Mutating a minibinder against the arginine repressor from Pseudonocardiaceae

Target sequence: MESRMDQRERTEILEAAGFTVLGEAADVHGTTPEAATRSVANLAVRPQIRVDAEADDSVGRTEQAWRDNAEAVGLLAEDGSCYVCITGPGAFELPWALVRPPSRPGFLSGLLERAGSIDVVSIAASGSPVVGLFEEEDENWIINVELPR

Starting binder sequence: HFKNPLRIAATVGNLVVDFLEKNKGHFSEEDAKKIKKKISKLLNDQQELSDEELTKRAKDILKSVKKGLKDPDEESEDDLEELIENVEEALAQ

Predicted structure:
Amino acid sequence: MESRMDQRERTEILEAAGFTVLGEAADVHGTTPEAATRSVANLAVRPQIRVDAEADDSVGRTEQAWRDNAEAVGLLAEDGSCYVCITGPGAFELPWALVRPPSRPGFLSGLLERAGSIDVVSIAASGSPVVGLFEEEDENWIINVELPR
Amino acid sequence: HFKNPLRIAATVGNLVVDFLEKNKGHFSEEDAKKIKKKISKLLNDQQELSDEELTKRAKDILKSVKKGLKDPDEESEDDLEELIENVEEALAQ
């Protein structure tokens, strides 16, 4: 079964999860979604934040950790936007989506419901950092990687 | 059963890309592009692959690297041996 997400379907998923979709980009300062994913997903990196995935409120706590981390590392522009790539078959062939996360809670549960995963790779409009959010076996991981300029 | 096939695919991809950049004088642009395309396909397909299929894809990428390496010298042969070892270590996770 090779159902691949196209850009229209991705926009629908993001909007249904509460994101405002503002545009797209093939790369951000030369960094594609694939290259960014390789930088934050490889076995050499360690999470800065680990959230217990077994708790009843784990998705909500993971979302809050993601929001707190995004502010701390400067992921979001002054208008609250960043670039994201959600996972799935063929996802890294799509351009970055320029989005604004909703202010109200619930976008990670929305992604889980609509895309089947909380996994998100993000990049700041300045080209660094890259932030990875990944579901692991017993934990959800948030990984920050600075890219050279 | 791999715990996180995306991370394995990303590791293999980074190792091979780094090798290709360090040894770019030993590859045609065509062969390097074909290898990079296999890496992209691995990353895009990985969540639908079994552990056996992911391993076979990674080993096929290494085979393409070995086949495409032109006029190897001692340094490029050492780099290739290191690449193979590191990829095999990642696949043993």

All structures and binding outcomes here are computed predictions, not measurements.

1. Is binding impaired by N14E? Prediction: No, it is preserved. Asn14, on the binder's first helix, only grazes target Arg38 and Asn42, whereas Glu14 rests against Arg38 and forms a salt bridge with it. The charges are complementary, but an exposed ion pair may barely repay the cost of displacing water. The starting design remains the current lead.

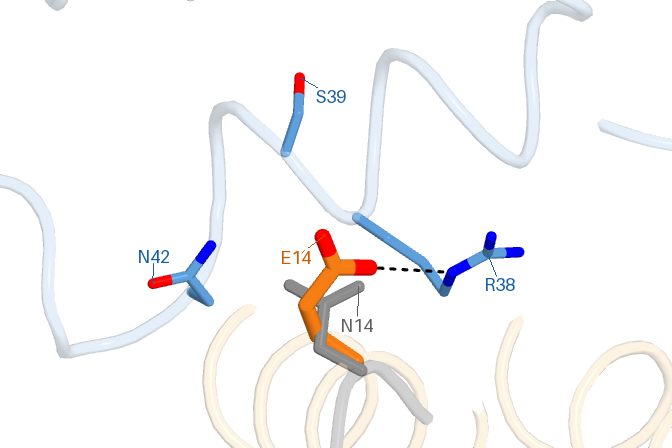
N14E with target Arg38, Ser39 and Asn42, showing the old side chain in gray, the new one in orange and target residues in blue. Here and below, any dashes link polar atoms that lie close in one sampled model; the text goes by what most predictions agree on, which may be fewer bonds.

2. Is binding preserved, improved or reduced following K41E/L43Y? Prediction: Reduced. On the binder's second helix, Lys41 sits near the like charge of target Arg4; Glu41 removes that repulsion but finds no stable partner. Tyr43 keeps the leucine's contacts with target Glu34 and Arg38 and adds Phe92. The ring may be too bulky here, but neither mutation is tested alone, and both are dropped.

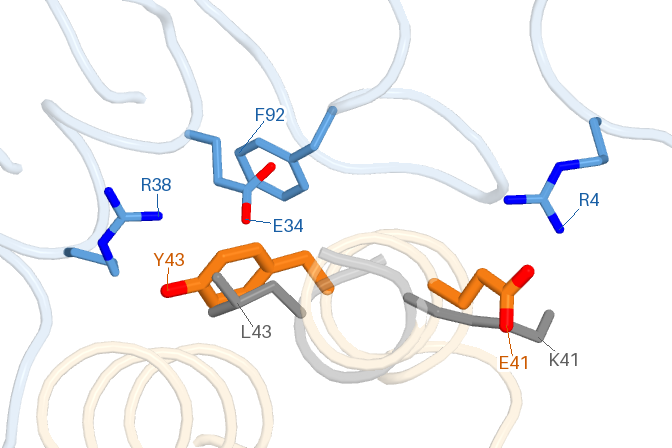
K41E/L43Y with target Arg4, Glu34, Arg38 and Phe92.

3. Does P5K/D18N make the binder stick better to the target? Prediction: Yes, it improves binding. Neither first-helix position makes lasting contact with the target before or after, so their contacts do not explain the gain. Replacing proline may favor the helix, and the shift in charge may matter, but the effects cannot be separated. This variant becomes the current lead.

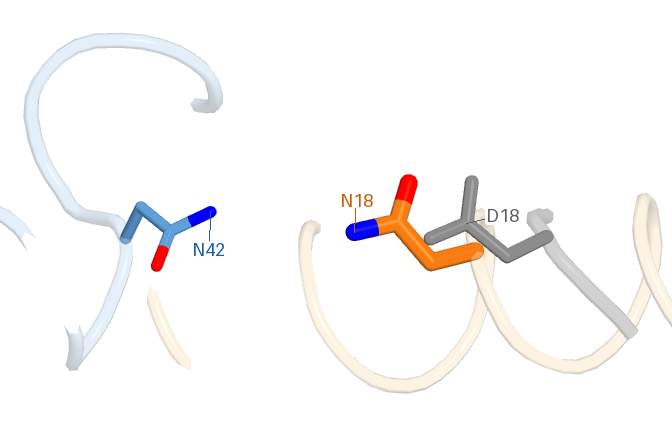
D18N with target Asn42.

4. What does V17A do to the binder's affinity? Prediction: It lowers it. Val17, on the binder's first helix, lies against target Arg38, which the shorter alanine hardly reaches. Arginine has a hydrocarbon stem beneath its charged tip, and valine probably covers that stem better. Binder Leu6 also loses contact with target Thr37, while binder Glu48 gains a salt bridge to target Arg4. Val17 stays.

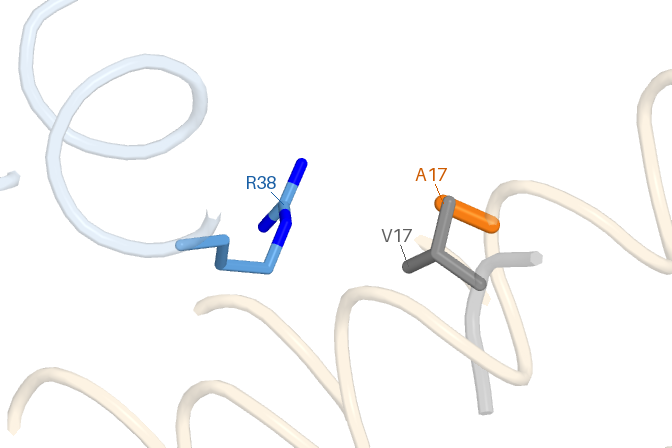
V17A with target Arg38.

5. Is binding impaired by N14E/V17S? Prediction: Yes, severely. In the current lead, Asn14 touches target Arg38 and Asn42. Glu14 trades this packing for a salt bridge to Arg38, while Ser17 gives up most of the valine's contact with the same arginine. Given the V17A result, the small, polar serine is a plausible cause, though it is not tested alone. The pair is discarded.

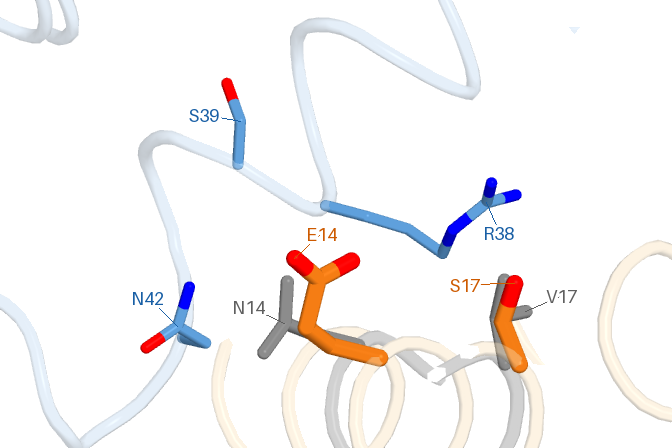
N14E/V17S with target Arg38, Ser39 and Asn42.

6. Is binding preserved, improved or reduced following V17A/N44Q? Prediction: Greatly reduced. Binder Ala17 loses hold of target Arg38. On the binder's second helix, Asn44 hydrogen-bonds to the target backbone from Gly90 through Glu93, and also to target Arg4. Gln44 still touches Phe92 and Glu93 but makes none of these bonds. The loss exceeds that of V17A alone, suggesting that one extra methylene moves the amide out of position. Neither mutation is kept.

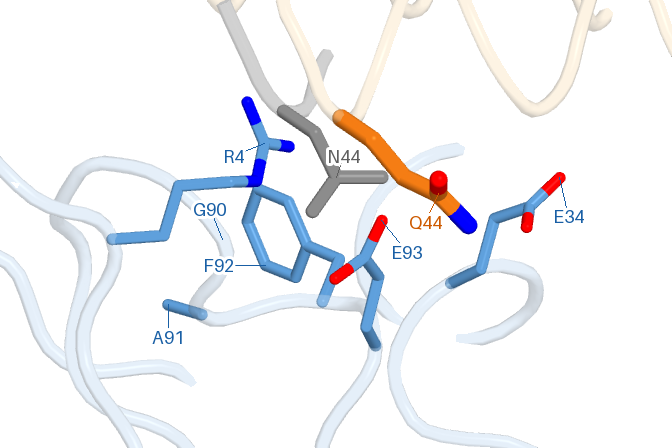
N44Q with target Arg4, Glu34, Gly90, Ala91, Phe92 and Glu93.

7. Does V17D make the binder stick better? Prediction: No, it makes binding worse. Binder Asp17 replaces the valine's packing against target Arg38 with a salt bridge, and binder Ala10, Gly13 and Asn14 gain interactions with that arginine too. As with alanine and serine, the likely cost is lost nonpolar contact, which the new bonds apparently cannot offset. The current lead is unchanged.

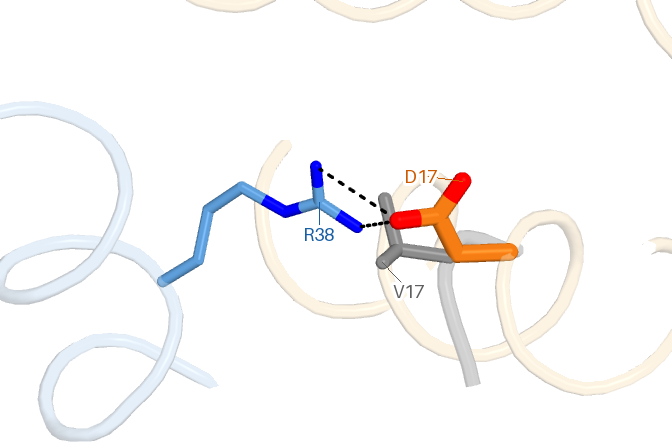
V17D with target Arg38.

8. What does L6A do to affinity? Prediction: It lowers it sharply. Leu6, on the binder's first helix, nestles among target Thr37, Phe92 and Phe134, whereas Ala6 merely brushes target Ala41. Binder Asn44 also loses its interactions with target Arg4 and Glu93. A methyl group seems too small to fill this largely aromatic patch, and Leu6 is retained.

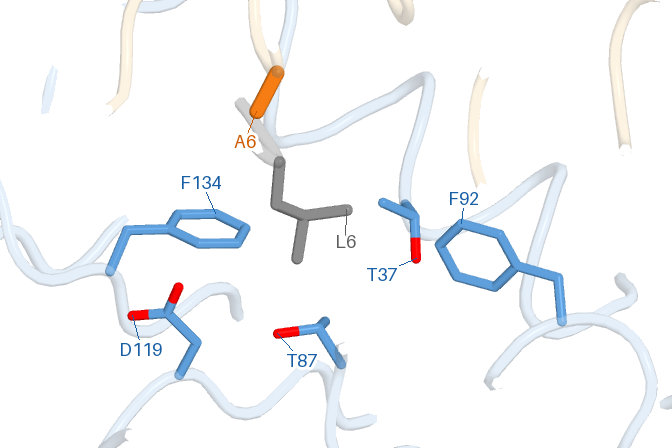
L6A with target Thr37, Thr87, Phe92, Asp119 and Phe134.

9. Is binding impaired by G13Q? Prediction: Yes, by a large margin. Gly13, on the binder's first helix, scarcely meets target Arg38, while Gln13 packs against and hydrogen-bonds to both Glu34 and Arg38 of the target. These added contacts do not account for the loss. Perhaps a long side chain crowds a place where the two proteins approach closely. Gly13 stays.

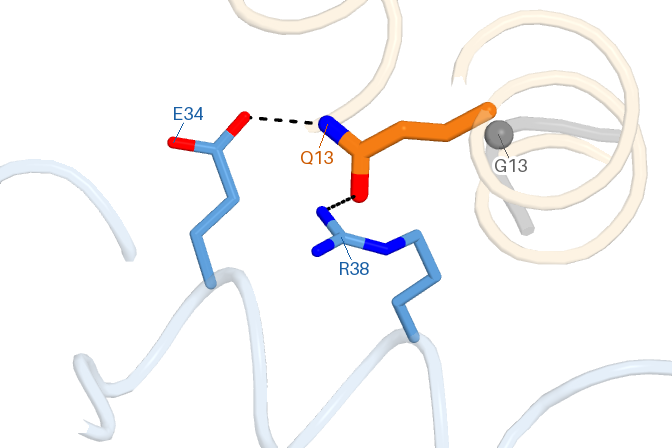
G13Q with target Glu34 and Arg38.

10. Is binding preserved, improved or reduced following E48Y? Prediction: Reduced. Glu48, on the binder's second helix, leans on target Pro89; Tyr48 instead contacts and hydrogen-bonds to target Glu2. Among other shifts, binder Leu6 parts from target Thr37 and binder Asn44 loses its bond to target Arg4. An acid may suit the neighborhood of Arg4 better than a ring does. The mutation is not carried forward.

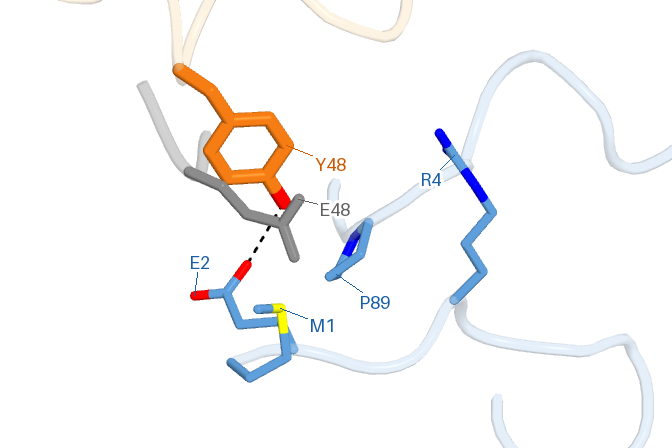
E48Y with target Met1, Glu2, Arg4 and Pro89.

11. Does N14E, now added to P5K/D18N, make the binder stick better? Prediction: Yes, it improves binding. Binder Glu14 gives up the asparagine's contact with target Asn42, but keeps the packing against Arg38 and adds a salt bridge to it. Binder Glu48 also pairs with target Arg4. The same mutation was neutral in the starting design, so the background matters, possibly because binder Asp18 placed a like charge one helical turn away. P5K/N14E/D18N becomes the current lead.

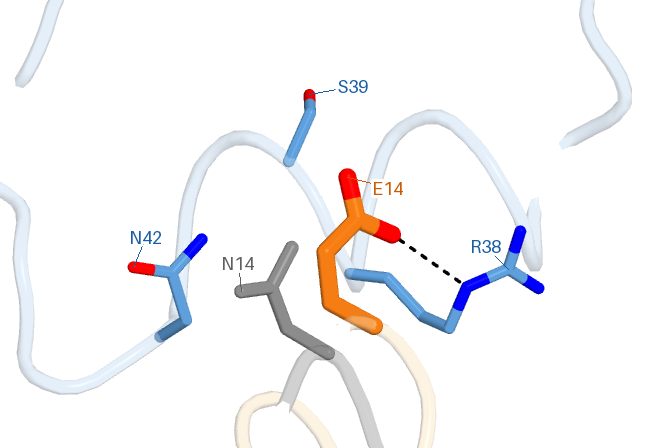
N14E with target Arg38, Ser39 and Asn42.

12. What does G13A do to affinity? Prediction: It lowers it. Binder Ala13 presses on target Arg38, which glycine only skims, and binder Ala10 loses contact with target Asn42. Alanine usually favors a helix, yet even its methyl group may be an obstruction here, consistent with the larger penalty for glutamine. The current lead keeps Gly13.

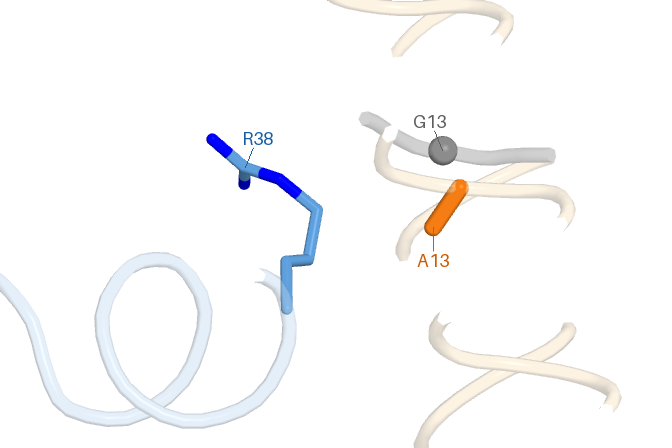
G13A with target Arg38.

13. Is binding impaired by S40R/L43E? Prediction: Yes, heavily. On the current lead's second helix, Ser40 hydrogen-bonds to target Glu34, and binder Leu43 lies against target Glu34 and Arg38. The variant cannot be placed reliably on the target, so its contacts are unknown. Arginine's bulk, a charge in place of leucine, or both could be responsible. Both mutations are dropped.

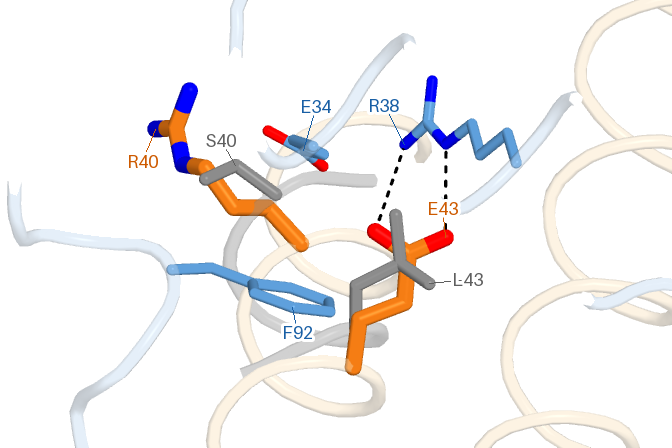
S40R/L43E with target Glu34, Arg38 and Phe92.

14. Is binding preserved, improved or reduced following V16T? Prediction: Improved. Neither Val16 nor Thr16, on the binder's first helix, touches the target consistently, so contacts offer no explanation. Threonine keeps valine's branched shape while swapping a methyl for a hydroxyl, and may act through the binder's own fold. V16T joins the current lead.

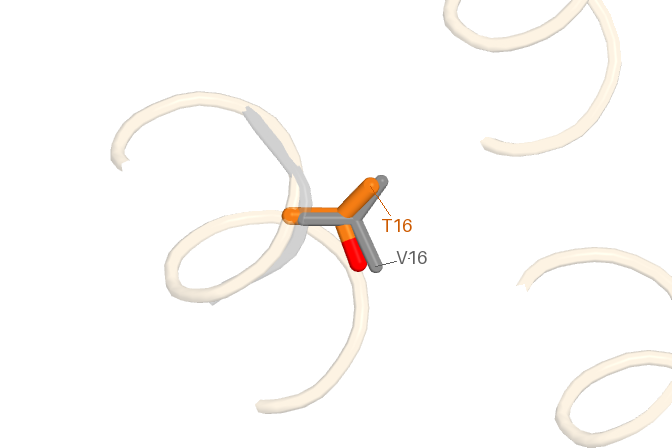
V16T, with no target residue near enough to be drawn.

15. Does R7S make the binder stick better? Prediction: No, it makes binding much worse. Arg7, on the binder's first helix, stretches across target Ala41, Leu43 and Trp141 and hydrogen-bonds to the backbone of that leucine. No dependable bound arrangement emerges for the variant, but serine is presumably too short to do either job. Arg7 is kept.

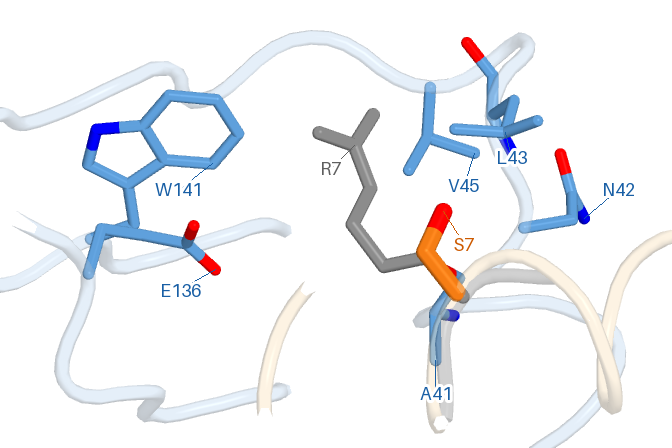
R7S, laid onto the earlier design's pose, with target Ala41, Asn42, Leu43, Val45, Glu136 and Trp141.

The best design overall is variant 14, which carries P5K/N14E/V16T/D18N. It is predicted to bind far better than the starting design, and its interface is modelled with confidence.

Final binder sequence: HFKNKLRIAATVGELTVNFLEKNKGHFSEEDAKKIKKKISKLLNDQQELSDEELTKRAKDILKSVKKGLKDPDEESEDDLEELIENVEEALAQ

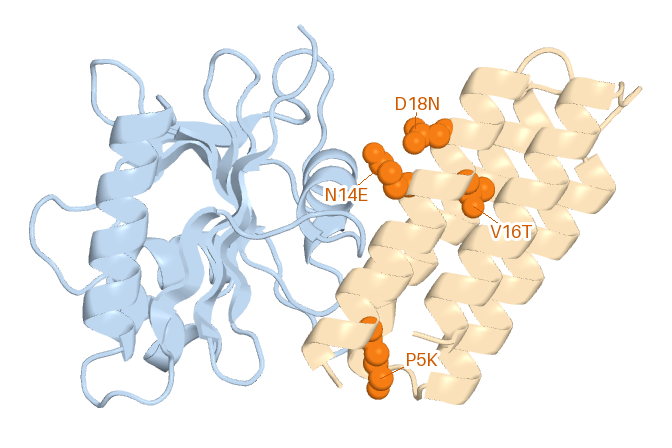
The final complex, with the target in pale blue, the binder in pale orange and side chains that differ from the start as orange spheres.

On the binder's first helix, the predictions favor a sizable hydrophobic residue, Leu6, against target Phe92 and Phe134, and the long Arg7 for both packing and a backbone hydrogen bond. Around target Arg38, they favor nonpolar cover from binder Val17, free space at Gly13 and an acid at position 14, although that acid helps only once P5K/D18N is present. That pair and V16T are favored without evident target contacts.

On the second helix, the predictions favor Asn44, whose short amide fits the target backbone at Ala91 to Glu93, and Glu48 near target Arg4 and Pro89. They also support keeping the binder's small, polar Ser40 and aliphatic Leu43 beside target Glu34, though only paired mutations test these. They disfavor shortening binder residues 6 or 7, enlarging 13, making 17 smaller or charged, lengthening 44 and putting tyrosine at 48, even when the mutation brings new hydrogen bonds or salt bridges.